# Designing a minibinder against a DUF1844 protein

The target is a DUF1844 domain-containing protein from Actinomycetota, possibly a single domain of it.

Target sequence: MDPKDIDLKAAFGADSPDSGTPDGPDPAEDIDPAQAEAMAQELSEARARLLEAPVADVVVNHAIGLYELAAIHLTASEPDFDQTRLAVDALKALVENLPGRLGEGEEMLGQALSSLQIAFVQRLAEVDGT

Starting binder: PSKKELSEMGLEELDEESAEIIKRFYKRFGARIVATMFEVYLIINGTDSPAAKRLAELVEELLKKLAQ

Here is the predicted structure of the unmutated complex.
Amino acid sequence: MDPKDIDLKAAFGADSPDSGTPDGPDPAEDIDPAQAEAMAQELSEARARLLEAPVADVVVNHAIGLYELAAIHLTASEPDFDQTRLAVDALKALVENLPGRLGEGEEMLGQALSSLQIAFVQRLAEVDGT
Amino acid sequence: PSKKELSEMGLEELDEESAEIIKRFYKRFGARIVATMFEVYLIINGTDSPAAKRLAELVEELLKKLAQ
Repeated sequence: MDPKDIDLKAAFGADSPDSGTPDGPDPAEDIDPAQAEAMAQELSEARARLLEAPVADVVVNHAIGLYELAAIHLTASEPDFDQTRLAVDALKALVENLPGRLGEGEEMLGQALSSLQIAFVQRLAEVDGT
Repeated sequence: PSKKELSEMGLEELDEESAEIIKRFYKRFGARIVATMFEVYLIINGTDSPAAKRLAELVEELLKKLAQ
């Protein structure tokens, strides 16, 4: 095995040997081990906080965002009915596939969905009737 | 909610069921979602009545508060 058949310096861009002296930051190539440990600790703590929240409440909070997206596209001066329909269909699928699993949020999301469906039909008729 | 409560919130032009729904959404999700619900409500119910104009003004006020 001949080391000069593989030019590791050229392949990896290796420079002078490592010293105890820190070089300037190079975020594209290296992560400091202490920085990596801090990032791992922050991720662990964030995951622990998510485990404390009831998943149903988190799902409801995400689902109201789908309502908001649908409403933004529907109420715009030039409404986008394809985008509105996608967001409405996503909200509908979420609510209809989780019966009894979202607590009080189920009724609230159902009311929001019904309101969007009514408004969609009416807004579409308004634009078509111009 | 009582008729007096609805009037104090500027919701007197909504039926009682709709006003209760909006109050629950405000308590749970805050002013941004309620402003959005008012915009949807205006599509459903029209924009030419004095009630609709008052709701549109409320929506503008809520959105200004959120921008601050």

Every structure and outcome below is computed, and none comes from a binding experiment.

## Thr36Ile

Predicted affinity increases greatly with Thr36Ile. In binder helix 3, threonine rests against target Tyr67, whereas isoleucine lies on Ala71 and Ile72. Replacing a hydroxyl with hydrocarbon probably suits this nonpolar patch. Binder Val40 also reaches target Ala71, and binder Arg28 trades its salt bridge with target Asp57 for hydrogen bonds to that residue's backbone and to Asn61. This mutant becomes the reference, the design to beat.

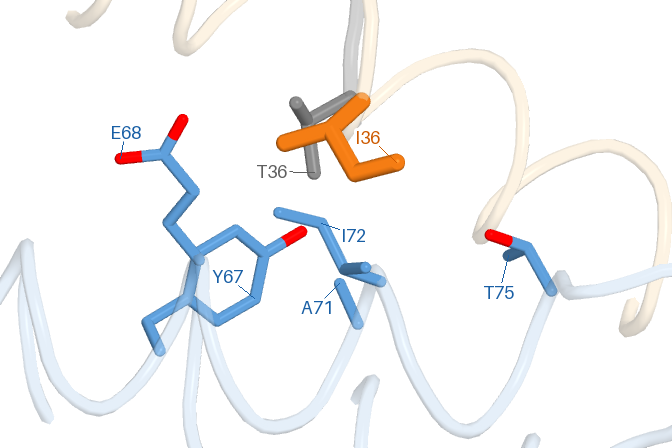
Thr36Ile near target Tyr67, Ala71 and Ile72, with the old side chain gray, the new one orange and target residues blue. The close-ups each come from a single predicted structure, whose polar contacts are dashed; the text goes by what most predictions agree on, which may be fewer bonds.

## Glu13Tyr + Ile36Tyr + Glu39Arg + Glu57Lys

Glu13Tyr + Ile36Tyr + Glu39Arg + Glu57Lys outperforms the reference in silico. Binder Tyr36 still covers target Ala71 and Ile72, and its longer side chain reaches Glu68. Binder Arg39, in helix 3, hydrogen-bonds to target Thr75 as glutamate did. Binder positions 13 (helix 1) and 57 (helix 4) make no lasting contact, and Arg28 and Val40 revert to their starting contacts. No single substitution can be credited, and all four carry forward.

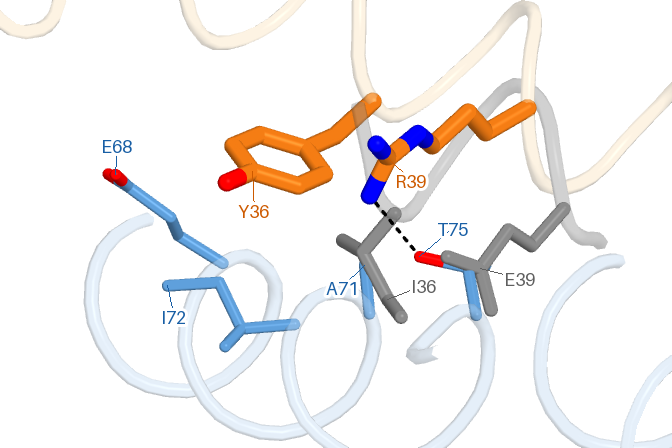
Ile36Tyr and Glu39Arg by target Glu68, Ala71, Ile72 and Thr75, with the old binder superposed on the new pose.

## Phe29Leu + Arg32Leu + Ile44Val

Phe29Leu + Arg32Leu + Ile44Val is expected to be a much weaker binder, with no reliable placement on the target. In the reference, binder Phe29 (helix 2) covers target Val60, Ile64 and Met108. In binder helix 3, Arg32 pairs with target Glu68, and Ile44 meets Ser115, Ile118 and Ala119. Shrinking two hydrophobic side chains while removing a charge pair may loosen the whole interface.

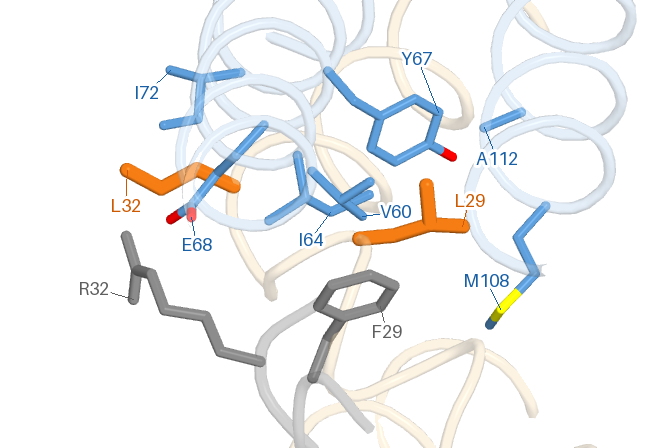
Phe29Leu and Arg32Leu overlaid on the earlier pose, near target Val60, Ile64, Glu68 and Met108.

## Phe25Leu

With Phe25Leu, predicted binding is reduced. The ring in binder helix 2 spans target Ile64, Met108 and Ala112, but leucine reaches only Met108. Nearby, binder Ile21 leaves target Gln111, and binder Arg24 loses Met108 and its salt bridge to Glu107. Leucine is hydrophobic too, so the likely shortfall is size and shape.

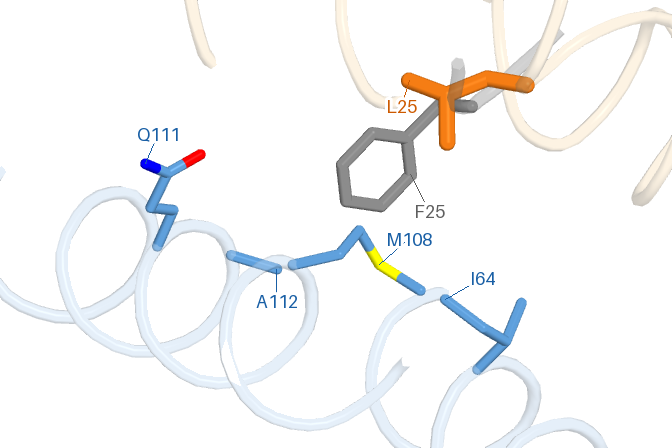
Phe25Leu among target Ile64, Met108, Gln111 and Ala112.

## Tyr41Trp

Tyr41Trp leaves predicted binding essentially unchanged. The tyrosine in binder helix 3 only grazes target Ser115, and tryptophan finds no lasting partner. Binder Phe25 also slips off target Ile64. A larger ring seems to offer little at this peripheral position, and Tyr41 stays.

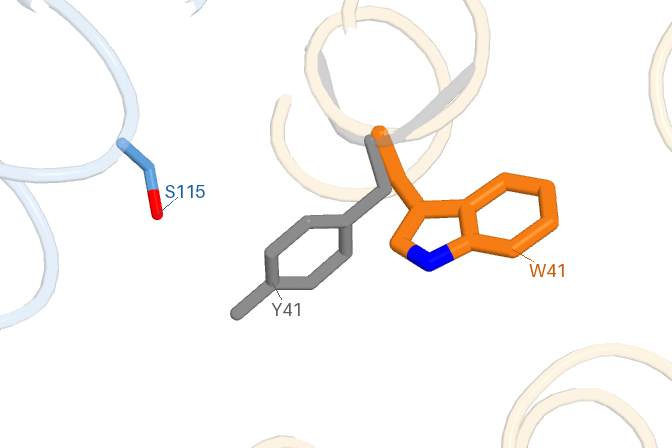
Tyr41Trp beside target Ser115.

## Met9Lys + Arg39Glu + Ala52Gly

Predicted binding is improved by Met9Lys + Arg39Glu + Ala52Gly. Binder positions 9 (helix 1) and 52 (helix 4) have no steady target contact before or after. Binder Glu39 keeps arginine's hydrogen bond to target Thr75, whose hydroxyl can both donate and accept. Binder Ile43, in helix 3, shifts from target Thr75 to Leu74. These small differences do not explain the gain. The mutant is the new reference.

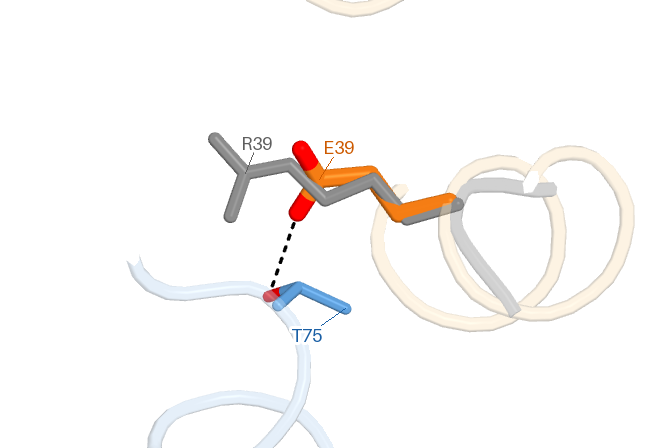
Arg39Glu next to target Thr75.

## Phe29Tyr + Tyr36Pro + Glu39Asp + Ile44Thr

Phe29Tyr + Tyr36Pro + Glu39Asp + Ile44Thr underperforms badly in silico and yields no trustworthy complex. Proline removes the binder ring lying on target Glu68, Ala71 and Ile72 and, lacking a backbone NH, may distort helix 3. Binder Tyr29 and Thr44 bring hydroxyls to largely nonpolar patches, while Asp39 has less reach toward target Thr75. Any of these could contribute.

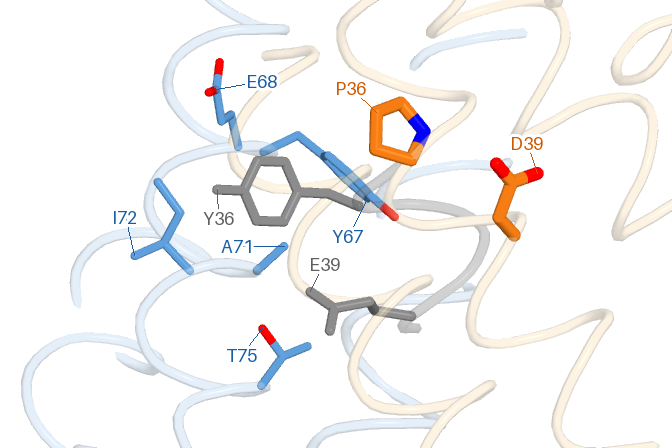
Tyr36Pro and Glu39Asp placed on the earlier pose, by target Glu68, Ala71, Ile72 and Thr75.

## Arg28Lys

Predicted affinity holds about level with Arg28Lys. This residue in binder helix 2 stays against target Met108 but switches its salt bridge from Asp57 to Glu104. With acidic partners on both sides, either long, positive side chain appears to serve. Elsewhere, binder Arg32 lies less closely on target Glu68, and binder Glu39 loses its hydrogen bond to Thr75. The reference keeps arginine.

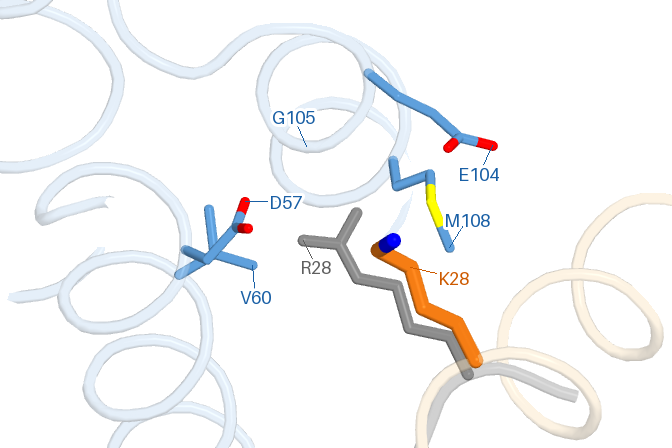
Arg28Lys with target Asp57, Glu104 and Met108.

## Arg32Thr

Arg32Thr performs much like the reference in silico. Binder Arg32 lies along target Glu68 and forms a salt bridge with it, whereas threonine hardly reaches it. The charge pair therefore seems dispensable, perhaps because water competes for both partners. The substitution is not adopted.

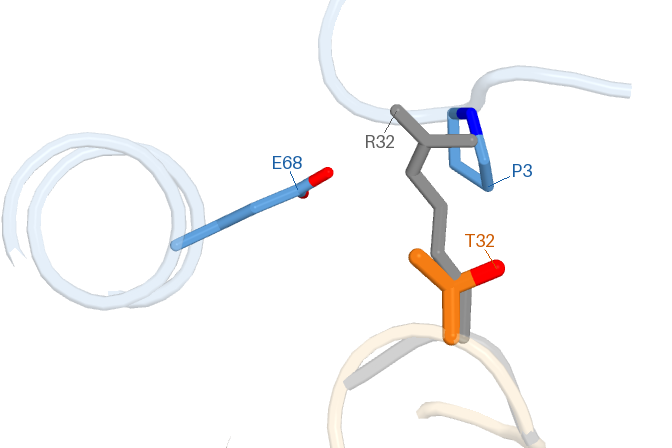
Arg32Thr near target Pro3 and Glu68.

## Arg24Gln + Phe25Ile + Phe29His + Arg32His

For Arg24Gln + Phe25Ile + Phe29His + Arg32His, predicted affinity decreases sharply. Binder Ile25 keeps target Ile64 and Met108 but loses Ala112, while binder His29 retains Ile64 and gives up Val60 and Met108 for Asn61. Binder Gln24 rests on target Met108 instead of pairing with Glu107, and binder His32 offers target Glu68 only a hydrogen bond. Binder Arg28 also moves from target Asp57 and Met108 to Val60. Poorer hydrophobic coverage is a plausible cause, though the effects cannot be separated.

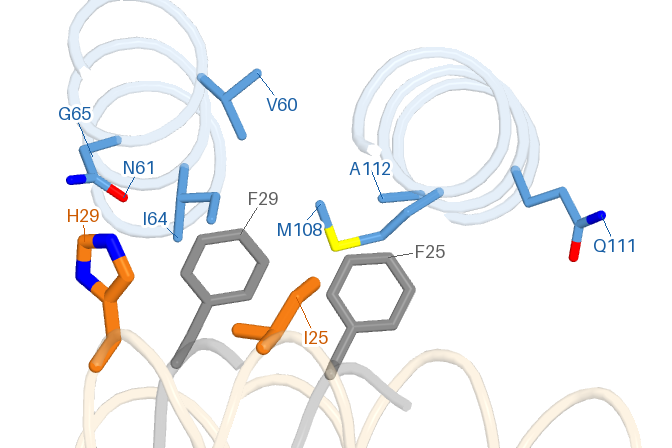
Phe25Ile and Phe29His amid target Val60, Asn61, Ile64, Met108 and Ala112.

## Phe29Ile + Arg32Lys + Met37Tyr

Phe29Ile + Arg32Lys + Met37Tyr is expected to be a far weaker binder, and its position on the target is uncertain. Binder Lys32 preserves the charge at a site that tolerates even threonine, so the other substitutions are likelier causes. Binder Ile29 may underfill the patch of target Val60, Ile64 and Met108, and a rigid tyrosine in binder helix 3 may fit against target Tyr67 less well than flexible Met37.

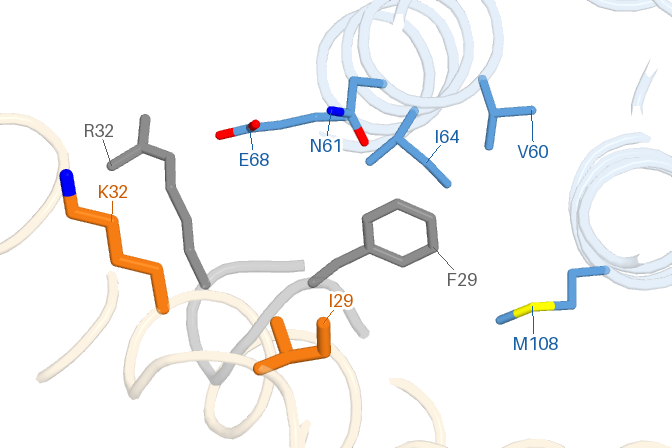
Phe29Ile and Arg32Lys superposed on the earlier pose, near target Val60, Ile64, Glu68 and Met108.

## Phe25Leu + Arg32Gln + Tyr36Leu + Ile43Val

Predicted binding is strongly reduced by Phe25Leu + Arg32Gln + Tyr36Leu + Ile43Val, and no dependable binding mode emerges. Phe25Leu already carries a predicted cost alone. Here the binder also loses its ring at 36 and its charge at 32, and shortens Ile43, which meets target Leu74, Ala119, Gln122 and Arg123. The packing losses may add up.

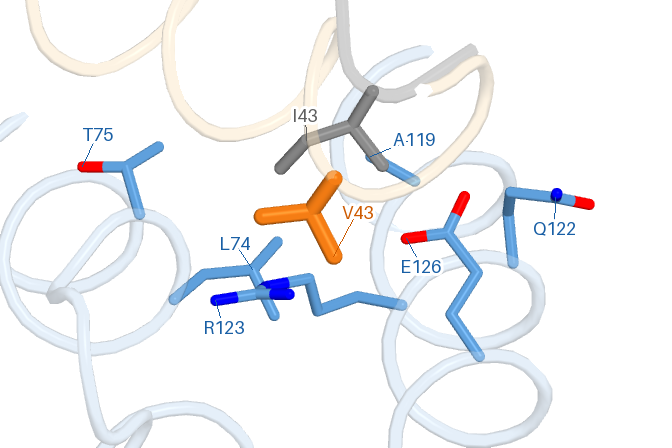
Ile43Val set onto the earlier pose, among target Leu74, Ala119, Gln122 and Arg123.

## Arg28Tyr + Arg32Gln + Met37Glu + Val40Asn

Arg28Tyr + Arg32Gln + Met37Glu + Val40Asn underperforms by a wide margin in silico, with no convincing docked arrangement. Binder Met37 and Val40 normally sit against target Tyr67 and Ser115, and burying glutamate and asparagine there would probably strip them of water without adequate compensation. The binder also gives up the charges that pair with target Asp57 and Glu68.

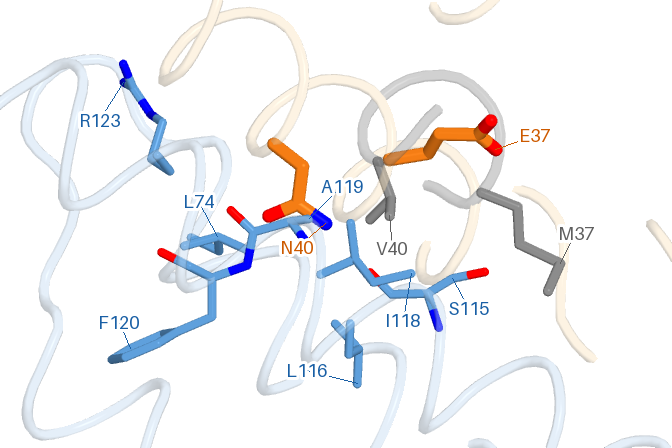
Met37Glu and Val40Asn mapped onto the earlier pose, with target Leu74, Ser115, Leu116 and Ala119.

## Lys57Glu

Lys57Glu makes no appreciable difference to predicted affinity. Neither side chain in binder helix 4 engages the target, which probably explains why reversing the charge matters so little. Lys57 remains in the reference.

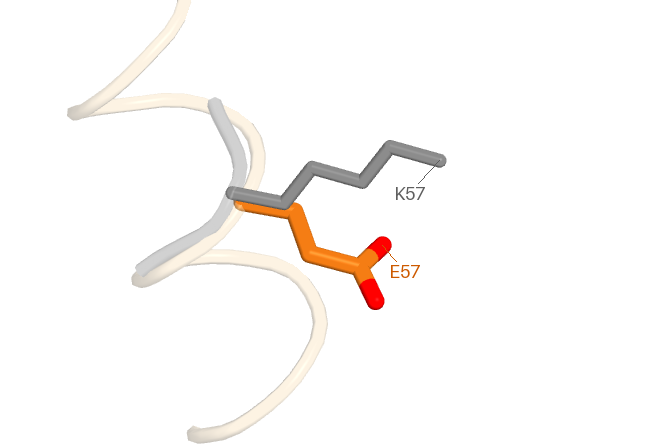
Lys57Glu, with no target residue near enough to draw.

## Phe29Leu + Tyr36Trp + Ile43Lys

With Phe29Leu + Tyr36Trp + Ile43Lys, predicted affinity decreases steeply and the complex cannot be modelled reliably. Binder Leu29 again offers less surface to target Val60, Ile64 and Met108, and binder Trp36 may crowd target Ala71 and Ile72. Binder Lys43 brings a positive charge toward target Leu74 and Arg123, risking both burial and repulsion. Their individual shares are unknown.

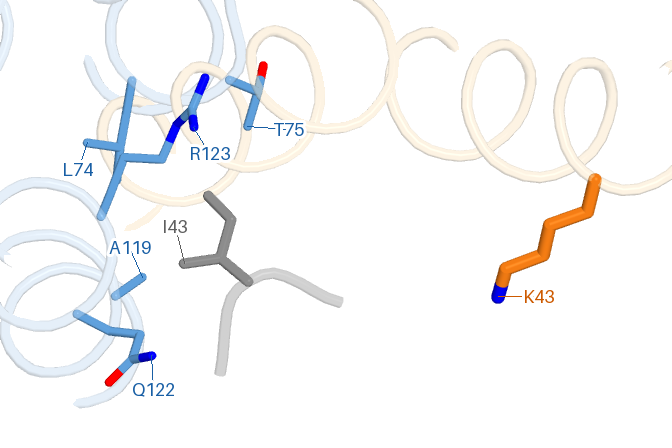
Ile43Lys laid over the earlier pose, near target Leu74, Ala119, Gln122 and Arg123.

## Tyr36Ile

Predicted binding is about the same with Tyr36Ile. Binder Ile36 keeps target Ala71 and Ile72 but no longer reaches Glu68. Binder Ile43 regains target Thr75, while binder Glu39 loses its hydrogen bond there. Covering the nonpolar patch, which both residues do, seems to matter more than having a ring. The reference stands.

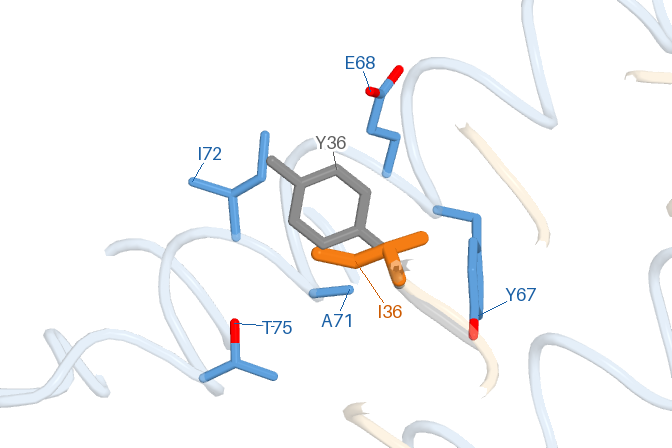
Tyr36Ile facing target Glu68, Ala71 and Ile72.

## The final design and the target's preferences

The best design is the reference established by Met9Lys + Arg39Glu + Ala52Gly. It differs from the start by Met9Lys + Glu13Tyr + Thr36Tyr + Ala52Gly + Glu57Lys and is expected to be a much stronger binder, with a confidently modelled interface.

Final binder: PSKKELSEKGLEYLDEESAEIIKRFYKRFGARIVAYMFEVYLIINGTDSPAGKRLAKLVEELLKKLAQ

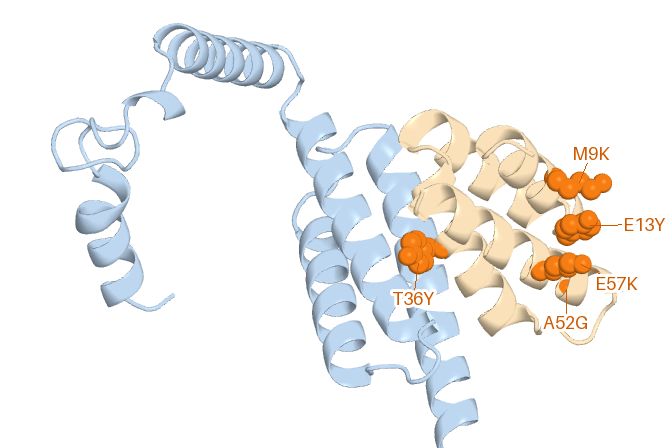
The final complex, with the target pale blue, the binder pale orange and side chains that differ from the start as orange spheres.

The predictions favor broad hydrophobic coverage by binder helices 2 and 3. Position 36 does best with isoleucine or tyrosine over target Ala71 and Ile72. Phe25 and Phe29 are best retained over the patch around target Ile64 and Met108, although Phe29 is only ever replaced in combination. Binder Ile33 and Met37 cover target Tyr67, while binder Val40, Ile43 and Ile44 line the surface around target Ser115 and Ala119. Support for keeping these nonpolar rests on contacts and combined mutants.

Polar positions appear more forgiving: the binder accepts arginine or lysine at 28, arginine or threonine at 32, and glutamate or arginine at 39. The predictions argue against shrinking Phe25 and, less directly, against replacing Phe29, putting proline in helix 3, or introducing polar or charged groups into the hydrophobic face.